Mutating a nanobody against a YdhG-like domain

The site on this YdhG-like domain-containing protein from Bacteroidota posed a problem of mixed chemistry. Its helices and loops place aliphatic side chains, which gain from being buried, beside carboxylates and amides, which need water or a polar partner. A binder has to cover the first kind without stranding the second.

Target sequence: MITKLESYYLSKPEPYQSCLLALRDIILQANAEIYHERKFQIPFFAYRGKKLGYLWLNGKKLMLGFCLDKSLQEVIPGFKLKDKYESMQIDPNADIPIEVILLKLNYYLSLIDRALPD

Starting nanobody (VHH): EVQLVESGGGLVQAGGSLRLFCAASGFAVSSTIIAWLRQAPGKRREWVALIATSGRIYYADSVKDRFTISRDNAKNTVSLQMNSLKPEDTAIYFCARIGKKYPMLWGQGTQVTVSS

All structures and binding outcomes here were computational predictions, not measurements. Residues are numbered sequentially along each chain, not by an antibody scheme. Every mutation was in the binder, and each variant was compared with its parent, the best design up to that point.

In the starting model, the binder's framework W47 lay against target I26, Q29, A30, I98 and L102, and framework R44 hydrogen-bonded to the backbone of target L28 and I34. Binder I33, L50 and I98, one from each CDR, converged on the target's own I98. Binder Y58 met target L102 and N106, while in CDR3, K100 reached target A94 and D95 and Y102 touched target A22.

L50R/Y58Q was strongly disfavored by the calculation. In the parent, these CDR2 residues covered target I98 and L102, whereas the variant had no reliable pose. Putting polar side chains over aliphatic ones was a plausible cause, though the two mutations could not be separated.

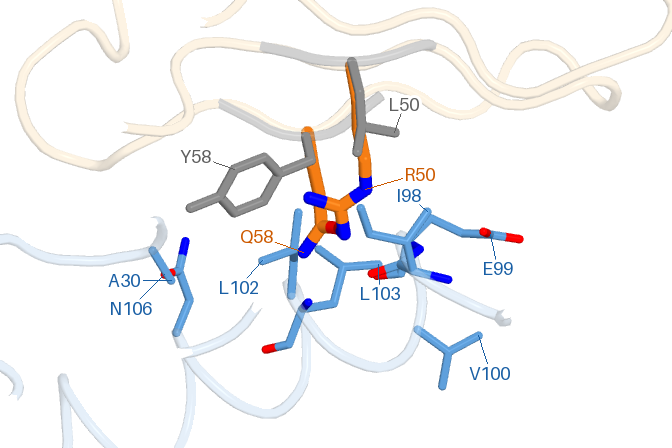
L50R/Y58Q laid onto the parent's pose near target I98, L102 and N106, with old side chains gray, new ones orange and target residues blue. In every panel, a dashed line is a polar contact in that particular model; a bond that most other predictions lack is treated as absent in the text.

T53R/Y58W was predicted to improve binding and became the parent. In CDR2, T53 had made no lasting contact, but R53 formed a salt bridge with target D95. W58 kept the tyrosine's contact with target L102 and exchanged target N106 for L103. Either the charge pair or the broader ring on the leucines could have supplied the gain.

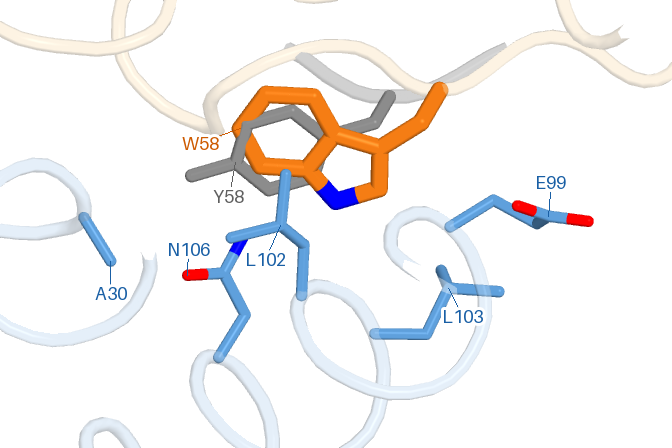
Y58W beside target L102, L103 and N106.

R53N/W58F underperformed in silico. The short, neutral N53 lost the salt bridge to target D95, and F58 reached target L102 but not L103. Both newly acquired contacts were gone, which probably explained the decline.

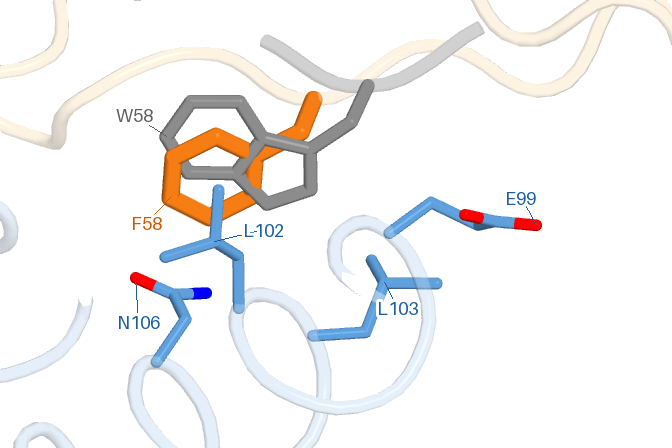
W58F with target L102, L103 and N106.

L50K/I98L was predicted to impair binding severely. Binder L50 and the CDR3 residue I98 had both rested on target I98, and the variant could not be placed with confidence. A lysine charge against that hydrocarbon seemed the likelier problem, but the altered branching at binder position 98 may also have mattered.

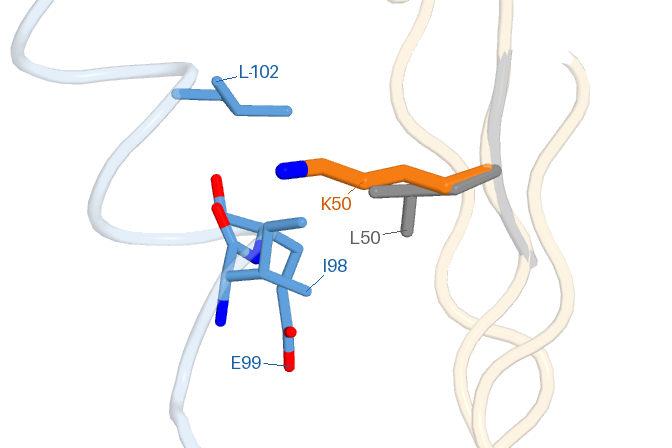
L50K superimposed on the parent's pose, with target I98, E99 and L102.

K100R/P103R, in CDR3, was favored by the calculation and carried forward. K100 had lain against target N93 in the parent; R100 only grazed target D95, and neither proline nor arginine at 103 held a steady contact. The new contacts arose elsewhere: the backbone of binder Y59 hydrogen-bonded to target N106, binder K101 met target N93, and binder Y102 reached target I26. The benefit may therefore have been indirect, through a change in how the nanobody sat.

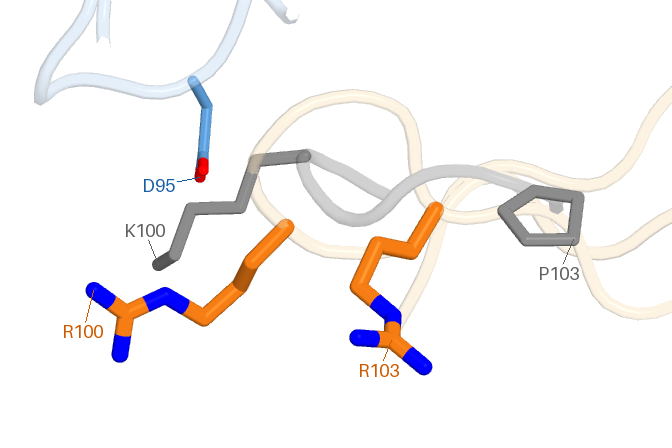
K100R/P103R near target D95, with the old binder laid onto the new pose.

W58M/Y102I underperformed by a wide margin in silico. Binder W58 had covered target L102, L103 and N106 while hydrogen-bonding to the L102 backbone, and binder Y102 had spanned target A22, D25 and I26. No dependable pose emerged. Both replacements were hydrophobic, suggesting that at least one position also needed ring shape or hydrogen bonding.

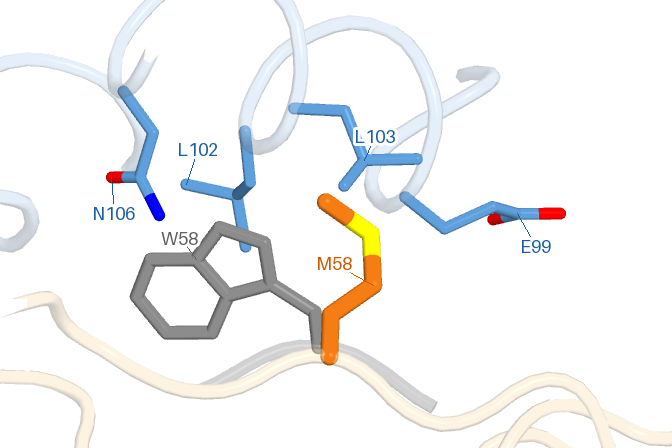
W58M overlaid on the parent's pose beside target L102, L103 and N106.

L50K/Y102F was predicted to diminish binding sharply. It put a charge where leucine had met target I98 and took the hydroxyl from the ring lying on target A22, D25 and I26. The pose became uncertain. Because L50K had already appeared in a poor variant, this said little about the hydroxyl itself.

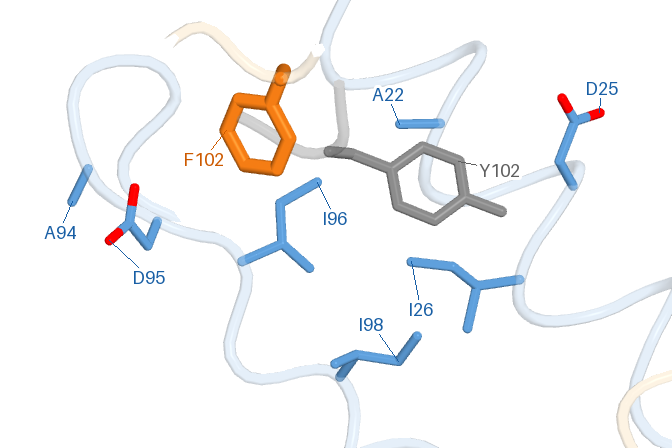
Y102F placed on the parent's pose near target A22, D25 and I26.

R56S/W58Y was strongly disfavored by the calculation. In the parent's CDR2, R56 had leaned on target E99, and W58 had bonded to the backbone of target L102. The variant found no convincing placement. Tyrosine is aromatic, but its ring is smaller and its hydrogen-bond donor sits elsewhere, so it may have been a poor substitute for the indole.

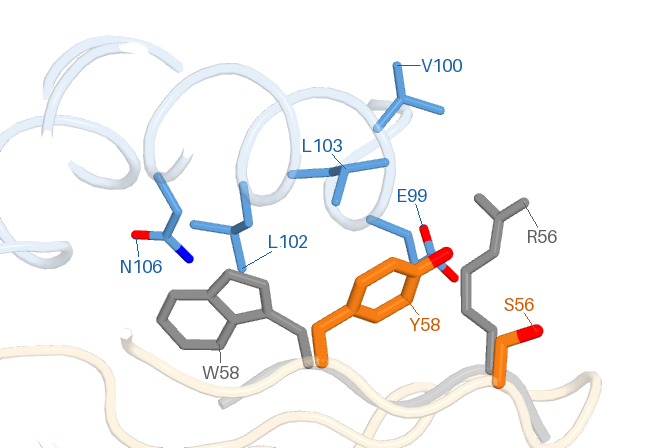
R56S/W58Y with target E99, L102, L103 and N106.

I33L/Y102R was predicted to impair binding greatly. In CDR1, I33 had only brushed target I98 and E99, and L33 brushed E99 alone. R102 kept target A22 but left D25 and I26 for S18, C19 and I96, adding a hydrogen bond to the target's P92 backbone. Binder K101 lost target N93. The arginine's new contacts apparently did not repay what was lost, perhaps because partly burying its charge was costly.

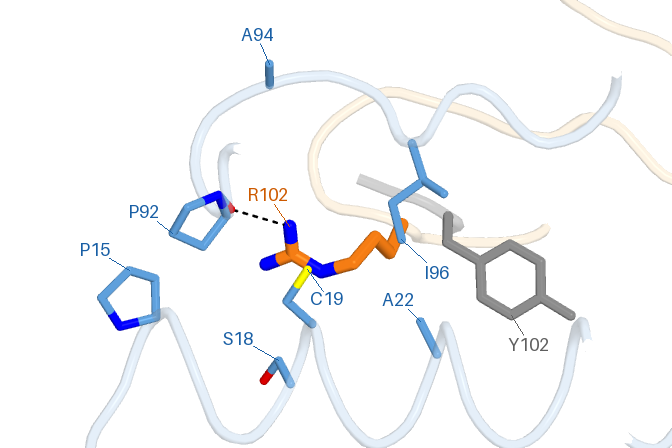
Y102R among target S18, C19, A22, P92 and I96.

Y59I/Y102R fell far below the parent in silico. R102 made the same contacts as in the preceding variant, and binder K101 again lost target N93. In CDR2, I59 gave up the backbone hydrogen bond to target N106, although binder I98 regained contact with target I98. Two poor outcomes with different partners cast suspicion on Y102R without isolating it.

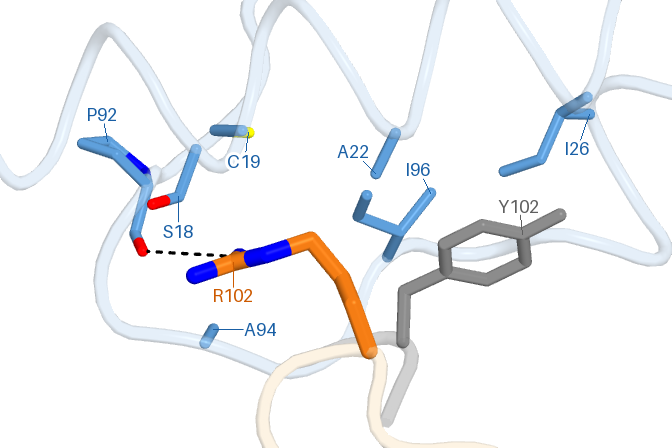
Y102R with target S18, C19, A22, I26, P92 and I96.

R100L/Y102G was heavily disfavored by the calculation. L100, like the arginine before it, scarcely reached target D95. G102 made only glancing contact with target A22 and I96, where tyrosine had covered A22, D25 and I26. Binder I33 settled onto target I98, but that probably could not offset the missing ring.

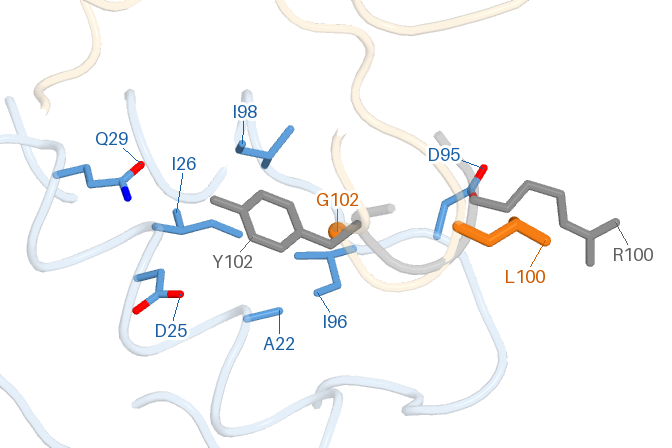
R100L/Y102G near target A22, D25, I26, D95 and I96.

For I34T/W58Y, binding was predicted to diminish greatly. Binder I34, in CDR1, had no steady target contact, so a threonine there may have acted through the nanobody's own packing. W58Y again removed the indole from target L102, L103 and N106. Without a trustworthy pose, the cause remained open.

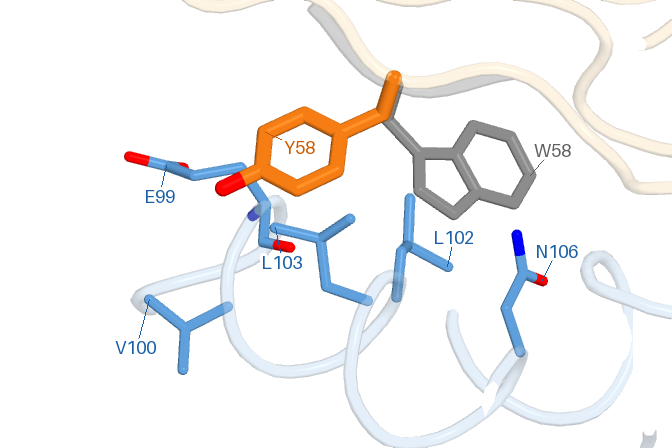
W58Y laid onto the parent's pose by target L102, L103 and N106.

L50N/Y59I underperformed badly in silico. The parent's L50 had touched target I98 and its Y59 backbone had bonded to target N106, but the variant's placement was unresolved. Asparagine is close to leucine in size and uncharged, hinting that polarity alone might be unwelcome at position 50, although Y59I could also have been responsible.

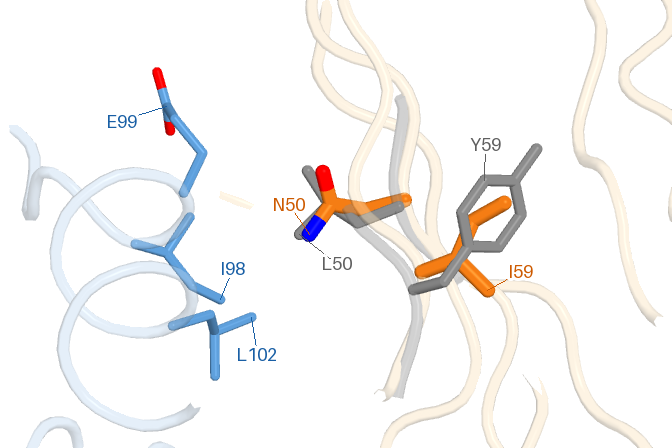
L50N/Y59I superimposed on the parent's pose near target I98, E99 and L102.

L50Y/R100K was disfavored by the calculation, though less severely than the earlier variants at position 50. Y50 lay on target E99 and L102 instead of I98, and K100 stayed at the fringe of target D95. Binder R56 gained a salt bridge with target E99, while binder W58 lost its hydrogen bond to the target's L102 backbone. The larger ring may have preserved some packing while unsettling the nearby tryptophan.

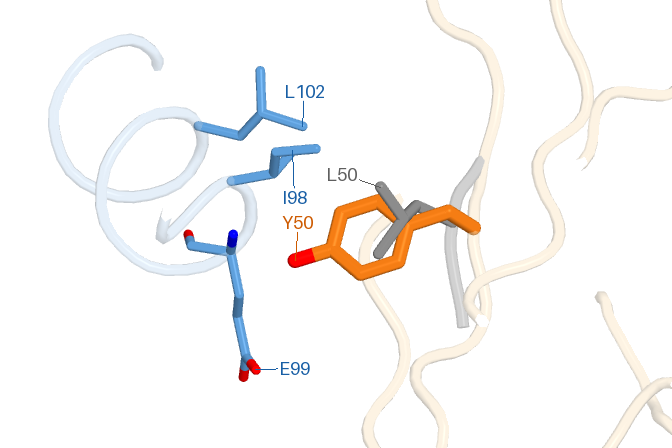
L50Y beside target I98, E99 and L102.

Y59F/Y102M was predicted to impair binding severely. No reliable pose remained. Phenylalanine could in principle have kept the backbone bond to target N106, so the more likely cause was a flexible methionine replacing the flat ring on target A22, D25 and I26.

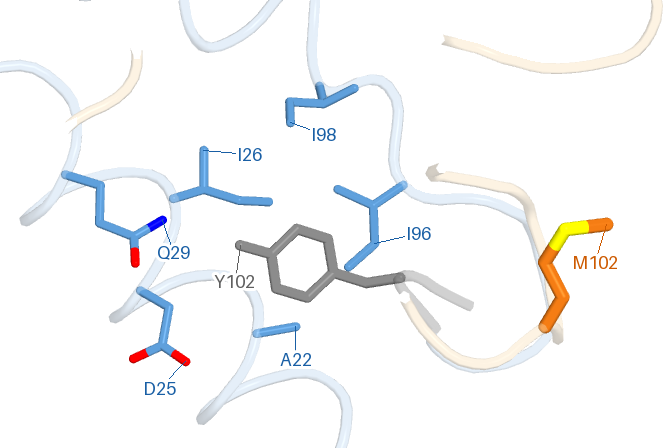
Y102M overlaid on the parent's pose with target A22, D25 and I26.

Y59F/Y102L was strongly disfavored by the calculation and also lacked a credible pose. Leucine may have been no better than methionine at covering that target helix. Both variants carried Y59F, however, so a role for the hydroxyl of binder Y59 could not be excluded.

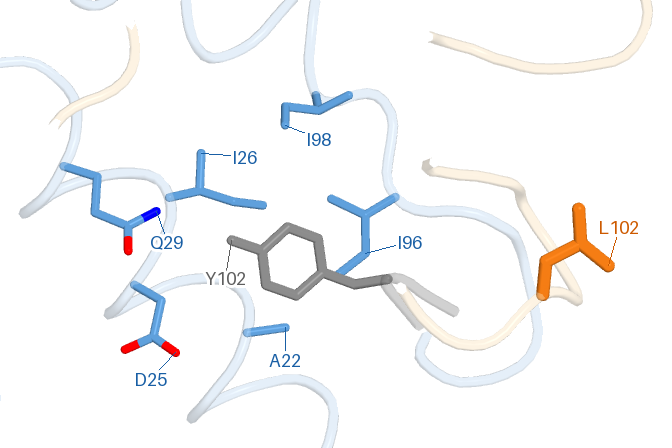
Y102L placed on the parent's pose beside target A22, D25 and I26.

T32S/R56T outperformed the parent in silico and replaced it. CDR1 position 32 had no steady target contact before or after. T56 gave up the arginine's packing on target E99 and just skimmed target L103, while the binder's framework D61 came near the like-charged target D113. These contacts did not explain the gain.

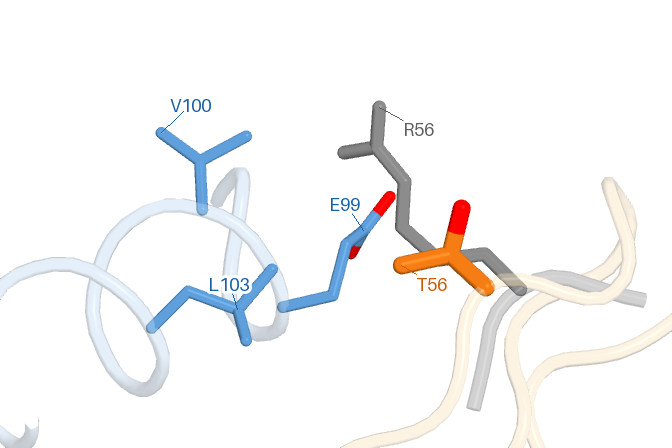
R56T near target E99, V100 and L103.

T56S/W58Y was predicted to diminish binding sharply. T56 had made little contact, whereas W58 in this parent lay against target A30, L102, L103 and N106 and hydrogen-bonded to N106 and the L102 backbone. The variant could not be positioned reliably. W58Y had now fared badly with three different partners, making loss of the tryptophan the simplest explanation.

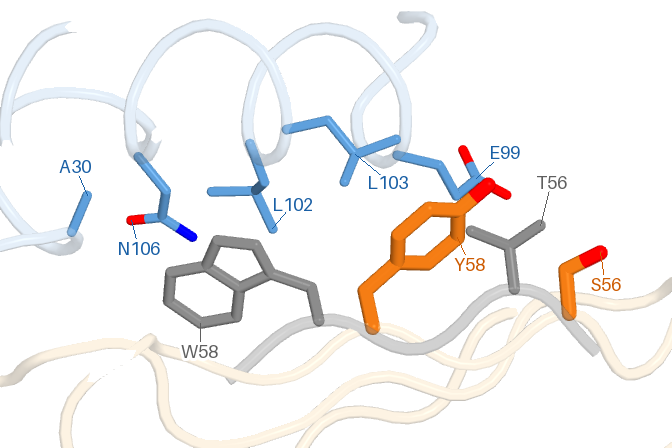
T56S/W58Y with target A30, L102, L103 and N106.

The best design overall carried T32S/T53R/R56T/Y58W/K100R/P103R. It far outperformed the starting nanobody in silico, and its interface was predicted with moderate confidence.

Final sequence: EVQLVESGGGLVQAGGSLRLFCAASGFAVSSSIIAWLRQAPGKRREWVALIARSGTIWYADSVKDRFTISRDNAKNTVSLQMNSLKPEDTAIYFCARIGRKYRMLWGQGTQVTVSS

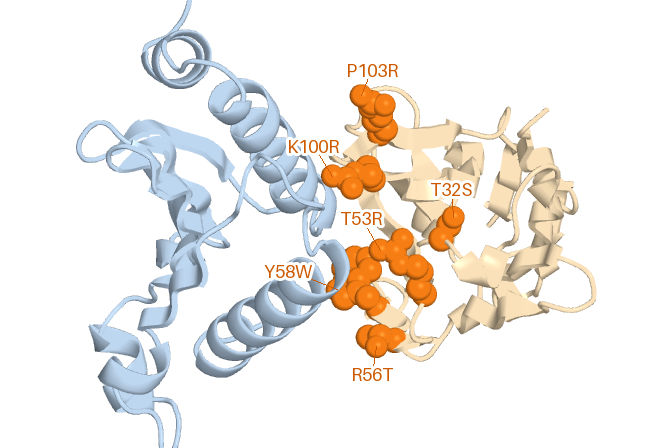
The whole final complex, with the target pale blue, the binder pale orange and side chains that differ from the start shown as orange spheres.

The predictions favored a binder that covered the target's aliphatic surface with aromatic and nonpolar side chains: W47 across target I26, A30, I98 and L102, I33 and L50 on target I98, W58 on target L102 and L103, and Y102 on target A22 and I26. Polar contacts surrounded this core in the final model. Binder R44 bonded to the target backbone, binder W58 and the Y59 backbone bonded to target N106, and binder R53 and R100 formed salt bridges with target D95.

The predictions disfavored variants with a charged, polar or bulkier residue at binder position 50, a smaller side chain in place of W58, or a replacement for Y59 or Y102. Because mutations came in pairs, these preferences were inferred from recurring patterns. Together they favored keeping leucine at 50, tryptophan at 58 and tyrosine at 59 and 102, with added positive charge placed near target D95 and away from the nonpolar patch.